# Nanobody changes at the surface of a winged helix-turn-helix protein

Target, a winged helix-turn-helix domain-containing protein from Micrococcales: MAEVQTNPVAWETLLDLAAFDGPRHVRLELAVRDAVATGRLPAGAALPPSRLLAASLGVSRWVVTEVYGRLAAEGILDARTGSGTRVAARVGVAAARPEPQPVAP

Starting nanobody (VHH): QVQLQESGGGLVQPGGSLRLSCAASGSVSSIIADGWYRQPPGKQREWVATIFSGGRAFYADSVKGRFAISRDNAKNTVYLQMNDLKPEDTAVYYCNAVIRGAISWGQGTQVTVSS

The predicted pose of the binder on its target:
Amino acid sequence: MAEVQTNPVAWETLLDLAAFDGPRHVRLELAVRDAVATGRLPAGAALPPSRLLAASLGVSRWVVTEVYGRLAAEGILDARTGSGTRVAARVGVAAARPEPQPVAP
Amino acid sequence: QVQLQESGGGLVQPGGSLRLSCAASGSVSSIIADGWYRQPPGKQREWVATIFSGGRAFYADSVKGRFAISRDNAKNTVYLQMNDLKPEDTAVYYCNAVIRGAISWGQGTQVTVSS
Repeated sequence: MAEVQTNPVAWETLLDLAAFDGPRHVRLELAVRDAVATGRLPAGAALPPSRLLAASLGVSRWVVTEVYGRLAAEGILDARTGSGTRVAARVGVAAARPEPQPVAP
Repeated sequence: QVQLQESGGGLVQPGGSLRLSCAASGSVSSIIADGWYRQPPGKQREWVATIFSGGRAFYADSVKGRFAISRDNAKNTVYLQMNDLKPEDTAVYYCNAVIRGAISWGQGTQVTVSS
């Protein structure tokens, strides 16, 4: 019985940049957000170090570092010095609809 | 399932402005990002702008400083404000929405910049 892939080769499958259009930093961010939203990367799941992911996906390390930093600032990822980057524990609940605001015609 | 409908295209003179709208309906809470793309005559579709659910926006170099993407969450509508339009901006403009596991596309709206 096949299980979810758990090795570094699976990162190209899990974070399929070809599924999205745009420059690589936008596509990588889309891919990570989508994987989290669908549960393919569950809360607490470890992401690879930026050097390894860059090599696996064929993107610059700067692109990965920028995306990791932005998602951590938004609370989607949890990045700790020395502990690596993980999906934040409260991911998924942030998908709640934004509070409506009155808009005049 | 999310459905998208563009509006606001038209004919405009160089230097003019248009605002495109992309209204979303259906399971709109599942959208993680919205984007604008364009297909110039005889060319491949190209990326224009993306706005993520947190509000952060990115732009193609060719439109940076002239175009602005924004989102009205109360109306579930994404806008593309296009200023200082040039003949090179002539294209069919498409919006899309990235949803969990899928991408929804609108039908497109024509923008023509001509004197």

The site combines helical target residues (Ala19, His25, Val26, Glu29, Leu30, Arg33, Asp34, Ala37, Thr38, Arg70 and Glu74) with a loop running from Phe20 to Pro23. Numbering is sequential along each chain and follows no antibody scheme.

All structures and outcomes here are computed predictions about the interface, not measurements. Each round changes the best design so far and is compared with it. Changed residues belong to the binder, and their contact partners to the target.

## CDR1 and CDR3 near Arg33 and Asp34

Round 1 tries Ile32Arg in CDR1, where the isoleucine rests against the target's Arg33 and Asp34. Predicted affinity is much lower, and the change is dropped. The variant has no reliable pose, so its contacts are unknown. A positive charge beside Arg33 may be unwelcome, even with Asp34 nearby.

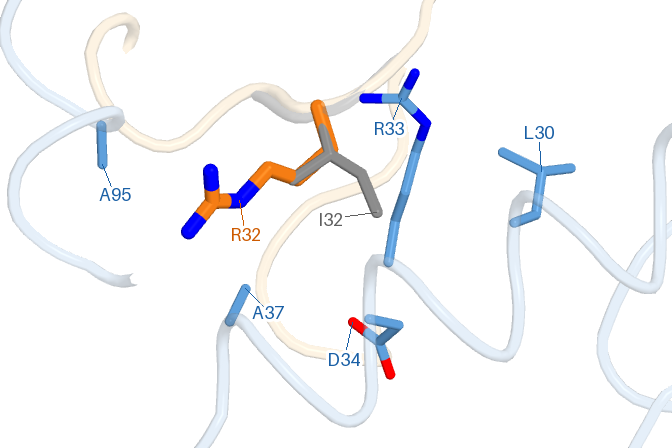
Ile32Arg laid onto the earlier pose near Leu30, Arg33, Asp34 and Ala37, with the old side chain gray, the new one orange and target residues blue. Each close-up shows one of several predicted models, with close polar atoms joined by dashes; the description keeps to bonds found in a majority of the models.

Round 2 shortens the same isoleucine with Ile32Val. This is predicted to be very harmful, and Ile32 stays. Again the binder cannot be placed with confidence. The fit against Arg33 and Asp34 may be sensitive to shape, but no contacts are available to explain so large an effect from one carbon.

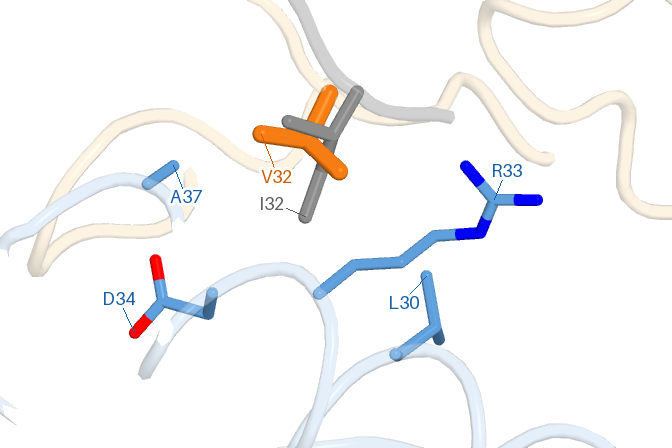
Ile32Val beside the target's Leu30, Arg33, Asp34 and Ala37.

Round 3 makes Ile99Leu in CDR3, at a residue that only grazes the target's Asp34. The change is expected to reduce affinity and is not kept. Leucine grazes Asp34 too, so the contacts do not explain the loss. Moving the side chain's branch point might affect the loop's shape.

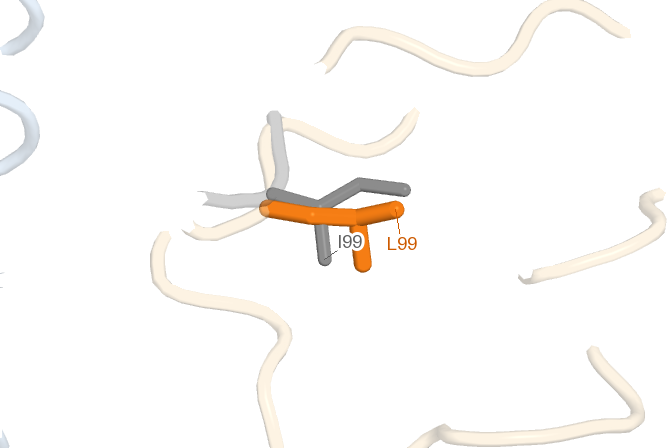
Ile99Leu, with no target residue close enough to be drawn.

## CDR2 over His25 and Val26

Round 4 introduces Phe58Val in CDR2, replacing a ring that lies against the target's His25, Val26 and Arg70. Predicted affinity is higher, and Val58 is carried forward. Valine only brushes Val26, and the binder's Phe52 loses its own packing on that residue. Fewer contacts do not account for a gain, though the ring may have been crowding this edge of the site.

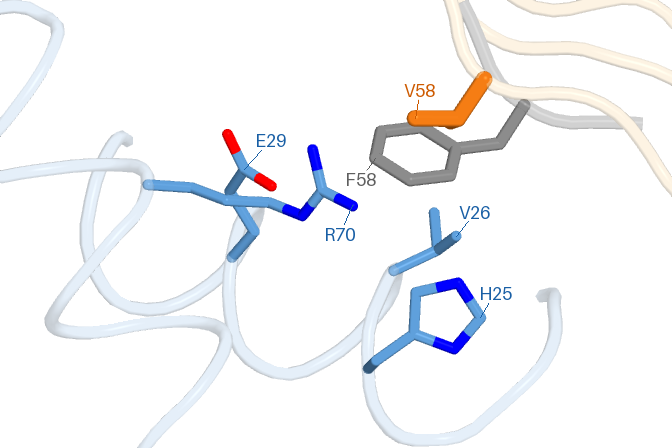
Phe58Val with the target's His25, Val26, Glu29 and Arg70.

## CDR3 along Asp34 to Arg40

Round 5 combines Arg100Met and Gly101Glu. Arg100 packs against the target's Ala37, while the backbone of Gly101 hydrogen-bonds to Asp34. Together the changes are expected to reduce affinity sharply, and both are discarded.

Met100 touches Ala37 and Thr38. Glu101 keeps the backbone bond, touches Thr38 and forms a salt bridge with Arg40, and the binder's Arg45 gains a salt bridge to Asp21. These additions leave the loss unexplained. A new negative charge near Asp34 could be costly, but neither change is tested alone.

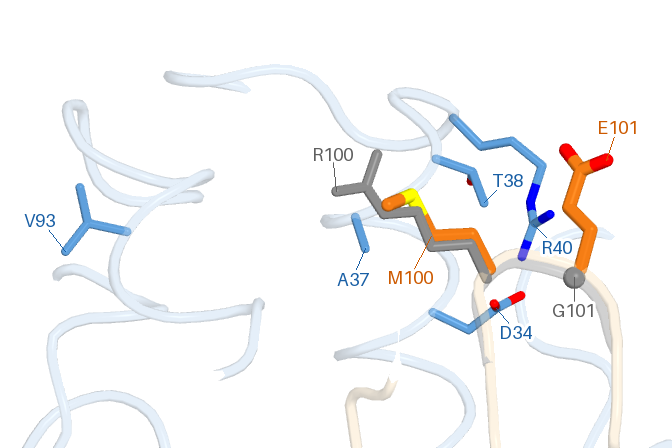
Arg100Met and Gly101Glu near the target's Asp34, Ala37, Thr38 and Arg40.

## CDR2 around Glu29

Round 6 pairs Phe52Lys with Arg56Trp. Phe52 covers the target's Glu29, Leu30 and Arg33. Arg56 forms salt bridges with Glu29 and Glu74, packs against Arg70, and sits near the like charges of Arg33 and Arg70. The pair is predicted to be severely harmful and is set aside. No dependable pose emerges. Trading a ring for a positive charge beside Leu30 and Arg33 is a plausible cause, although the tryptophan may contribute.

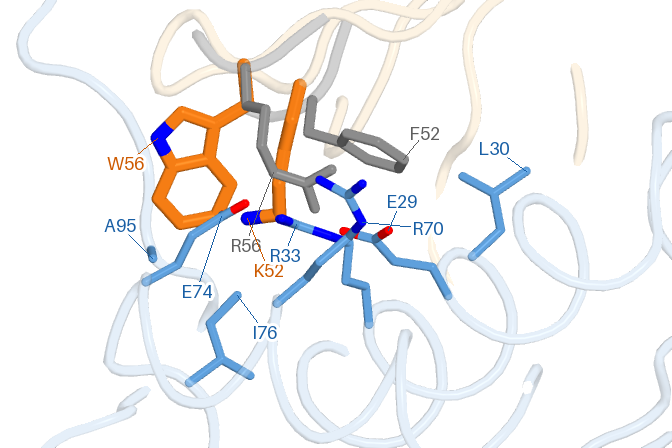
Phe52Lys and Arg56Trp laid onto the earlier pose, near the target's Glu29, Leu30, Arg33, Arg70 and Glu74.

## CDR loops around Arg33 and Asp34

Round 7 tests Gly101Gln, at the CDR3 glycine whose backbone bonds to the target's Asp34. The change is predicted to be harmless but no improvement, so Gly101 remains. Glutamine preserves the bond and packs against Asp34 and Arg40, while the binder's Arg100 picks up Thr38. There seems to be room for a neutral side chain here, with little reward for filling it.

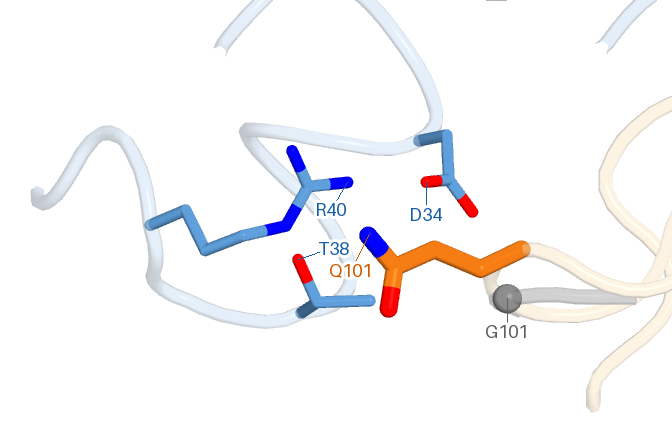
Gly101Gln with the target's Asp34, Thr38 and Arg40.

Round 8 puts an aromatic ring in CDR1 with Ile32Tyr, in place of isoleucine's packing on the target's Arg33 and Asp34. Predicted affinity is lower, and the tyrosine is not retained. It touches both residues and reaches Ala37 as well. Since wider contact brings no benefit, the particular shape of isoleucine probably matters more than coverage.

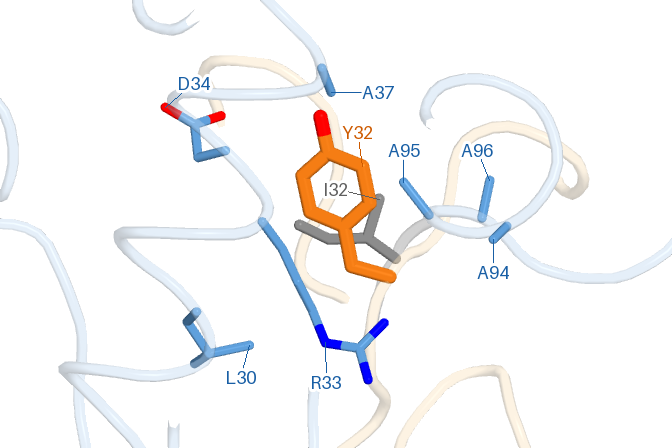
Ile32Tyr among the target's Leu30, Arg33, Asp34, Ala37 and Ala94 to Ala96.

Round 9 makes Ser53Gly in CDR2. In the best design so far, this serine makes only glancing contact with the target's Arg33 and Arg97. Predicted affinity is about the same, and Ser53 stays. Glycine still skims Arg33, which suggests that the serine hydroxyl contributes little.

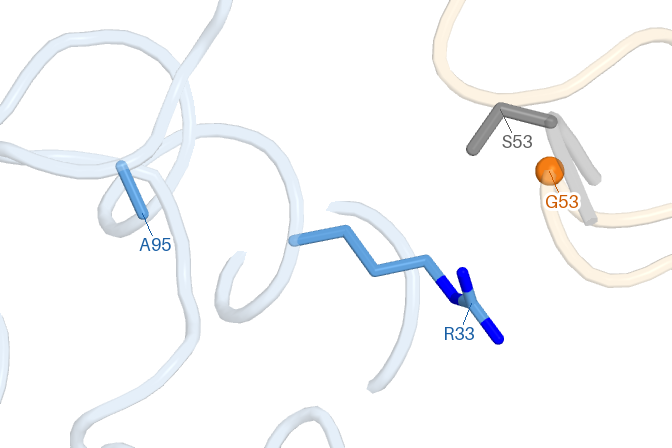
Ser53Gly near the target's Arg33 and Ala95.

## CDR2 between Glu29, Arg70 and Glu74

Round 10 reverses a charge with Arg56Asp. The arginine bridges to the target's Glu29 and Glu74 and leans on Arg70, close to the positive charges of both Arg70 and Arg33. The reversal is expected to leave affinity essentially unchanged and is not adopted.

Aspartate loses both salt bridges and makes only slight contact with Arg70, while the backbone of the binder's Gly54 gains a hydrogen bond to Glu74. On this patch of mixed charge, lost attraction may be offset by relief from repulsion and by the new bond.

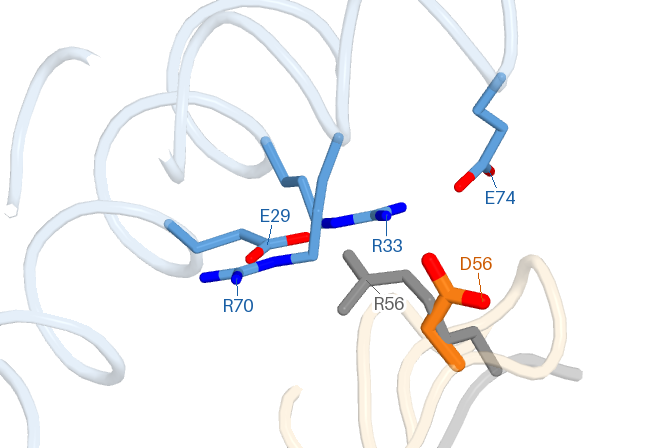
Arg56Asp with the target's Glu29, Arg33, Arg70 and Glu74.

## CDR3 beside Asp34

Round 11 tries Gly101Ser, again at the glycine with a backbone bond to the target's Asp34. This is predicted to be harmless, with no gain, and glycine is retained. Serine keeps that bond and adds hydrogen bonds to Asp34 and Arg40. Such bonds may do little more than replace those the same groups would make with water.

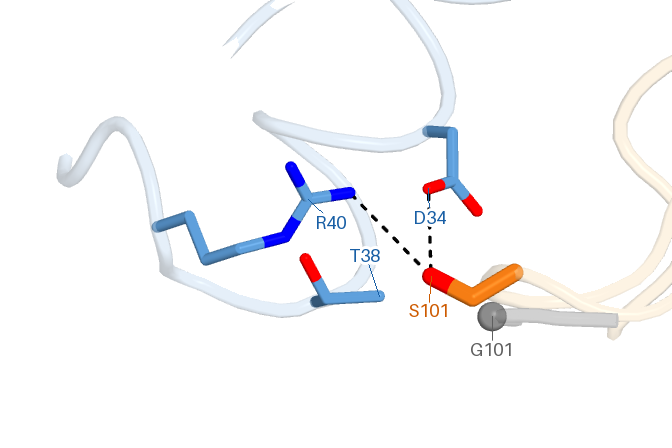
Gly101Ser beside the target's Asp34, Thr38 and Arg40.

## CDR2 over Glu29 and Leu30

Round 12 adds a hydroxyl with Phe52Tyr, to the ring lying across the target's Glu29, Leu30 and Arg33. The change is expected to enhance affinity, and Tyr52 joins the best design so far. Tyrosine keeps all three packing contacts and hydrogen-bonds to Glu29. The likely advantage is that a ring already seated on the helix now presents a donor to the neighboring carboxylate.

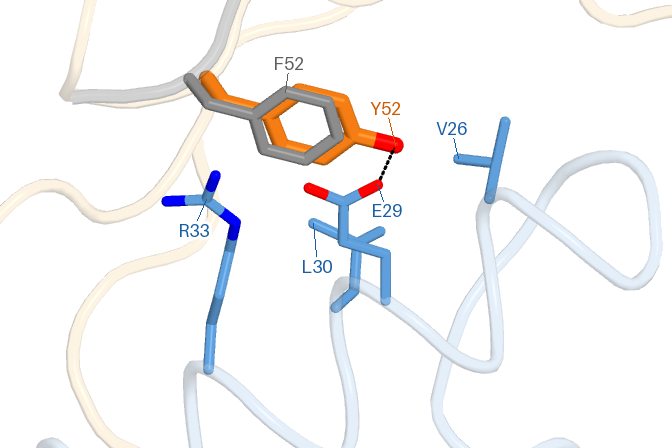
Phe52Tyr against the target's Val26, Glu29, Leu30 and Arg33.

## CDR1 and CDR3 near Ala37

Round 13 combines Gly26Arg in CDR1 with Arg100Pro in CDR3. Gly26 has no consistent contact with the target, whereas Arg100 packs against Ala37 and hydrogen-bonds to its backbone. The pair is predicted to be helpful, and both changes are carried forward.

Arg26 also makes no lasting contact, and Pro100 keeps the packing without the hydrogen bond. Proline may steady the loop, or Arg26 may act indirectly, but the gain cannot be assigned to either one.

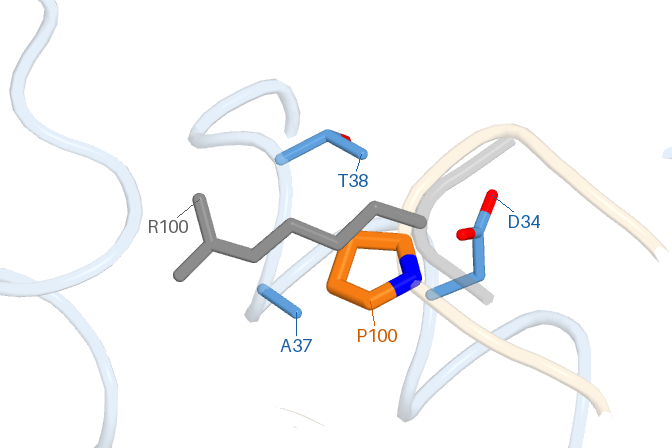
Arg100Pro near the target's Asp34, Ala37 and Thr38.

Round 14 uses Ile32Gly to remove the side chain that rests on the target's Arg33 and Asp34. Predicted affinity is lower, so Ile32 is kept. Glycine hardly reaches Arg33, but the binder's Ile31 now packs against Val36 and Ala37 and makes a backbone hydrogen bond to Arg33. This partial compensation may be why the loss is milder than with valine, although the two changes are made in different designs.

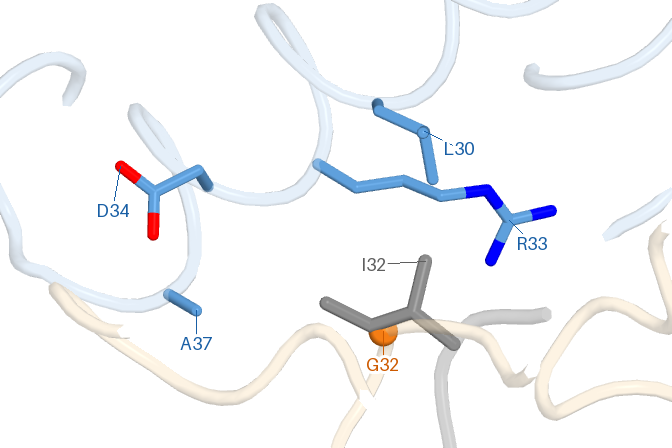
Ile32Gly with the target's Leu30, Arg33, Asp34 and Ala37.

## CDR2 from Glu29 to Arg70

Round 15 makes Tyr52Lys and Arg56Tyr together. Tyr52 bonds to the target's Glu29 and packs on Glu29, Leu30 and Arg33. Arg56 bridges to Glu29 and lies against Arg70, with Arg33 also close. Predicted affinity is far lower, and neither change is kept.

The pose is uncertain, as in round 6. Both variants have Lys52, and position 56 tolerates aspartate, so suspicion falls on the lysine. Both also put a ring at 56, however, which could be harmful in itself.

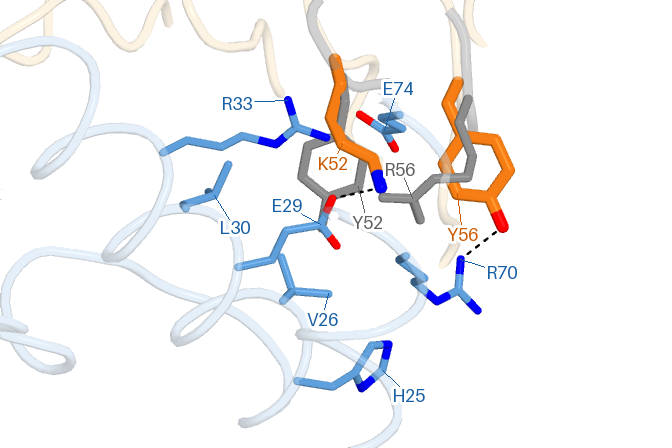
Tyr52Lys and Arg56Tyr near the target's Val26, Glu29, Leu30, Arg33, Arg70 and Glu74.

## CDR3 against Phe20

Round 16 introduces Ile103Pro, where the isoleucine packs against the target's Phe20. This is predicted to be harmful and is dropped. Proline loses Phe20 and only brushes Ala19. It also restricts the backbone and removes an amide hydrogen, which may disturb this end of CDR3.

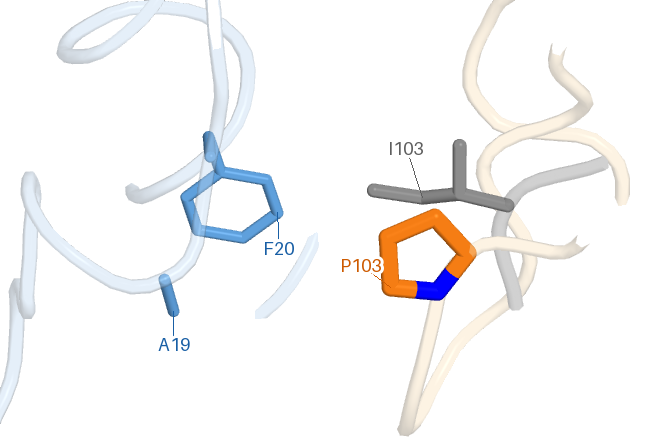
Ile103Pro beside the target's Ala19 and Phe20.

Round 17 swaps the same Phe20-facing residue for its isomer, Ile103Leu. Predicted affinity hardly moves, and Ile103 stays. Leucine also gives up Phe20, making only light contact with the target's Ala19 and Asp21. That packing therefore looks dispensable, and proline's cost more likely comes from its backbone.

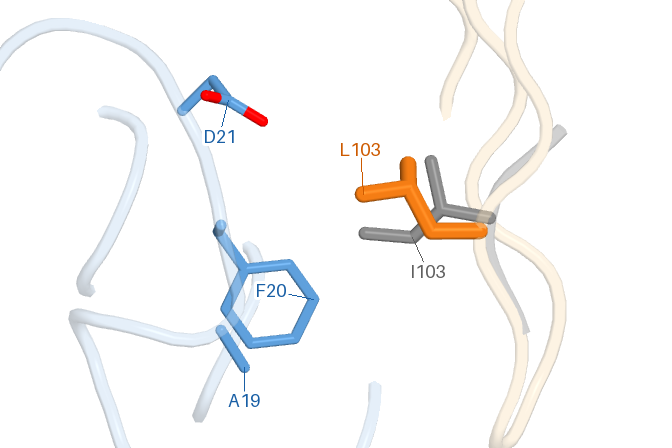
Ile103Leu with the target's Ala19, Phe20 and Asp21.

## CDR2 beside Arg33

Round 18 tests Ser53Thr. In the best design so far, the serine now hydrogen-bonds to the target's Arg33. The change is predicted to be harmless, with no advantage, and is not taken up. Threonine loses the bond and only grazes Arg33. As with glycine, the result suggests that little depends on this side chain.

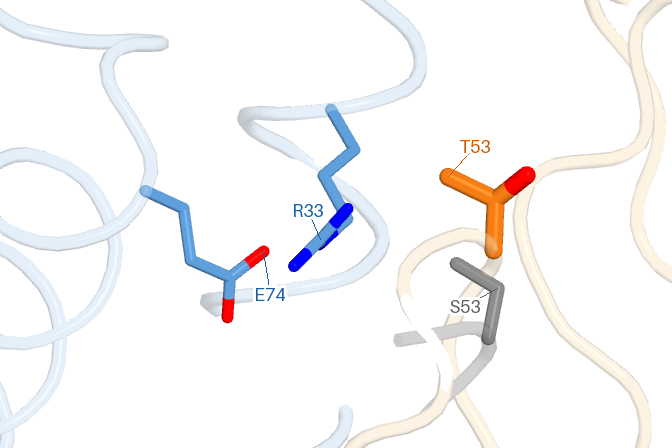
Ser53Thr near the target's Arg33 and Glu74.

## What the target favors

The best design overall comes from round 13 and carries Gly26Arg, Phe52Tyr, Phe58Val and Arg100Pro. Its predicted affinity is much higher than that of the starting nanobody, and its interface is modelled with confidence.

Final sequence: QVQLQESGGGLVQPGGSLRLSCAASRSVSSIIADGWYRQPPGKQREWVATIYSGGRAVYADSVKGRFAISRDNAKNTVYLQMNDLKPEDTAVYYCNAVIPGAISWGQGTQVTVSS

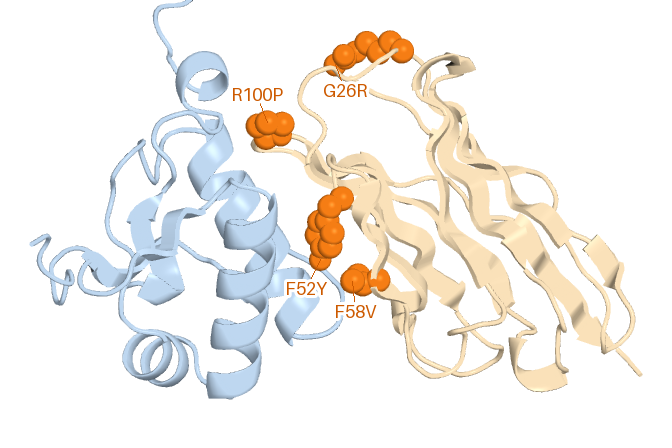
The whole final complex, with the target pale blue, the binder pale orange and side chains that differ from the start as orange spheres.

The predictions favor close packing along the target's helix from Glu29 to Ala37. Binder position 32 does best with isoleucine against Arg33 and Asp34. Position 52 favors a ring over Leu30 and Arg33, preferably tyrosine with its bond to Glu29. At 58, the smaller valine is preferred to phenylalanine. Pro100 against Ala37 is favored in combination with Arg26.

The binder's Tyr37 and Trp105 meet the target's Asp21, Trp47 covers Gly22, Pro23, His25 and Val26, and Val98 packs on Phe20 and Leu30. These positions are untested, so their preferences are unknown.

Some positions appear permissive: 53 accepts glycine or threonine, 56 aspartate, and 103 leucine. Position 101 accepts serine or glutamine, both of which keep its backbone bond to Asp34.

The predictions argue against arginine, valine, tyrosine or glycine at 32, leucine at 99 and proline at 103. They also disfavor Lys52 paired with a ring at 56, and Met100 paired with Glu101. On this surface, extra contacts or salt bridges alone are a poor guide to predicted affinity.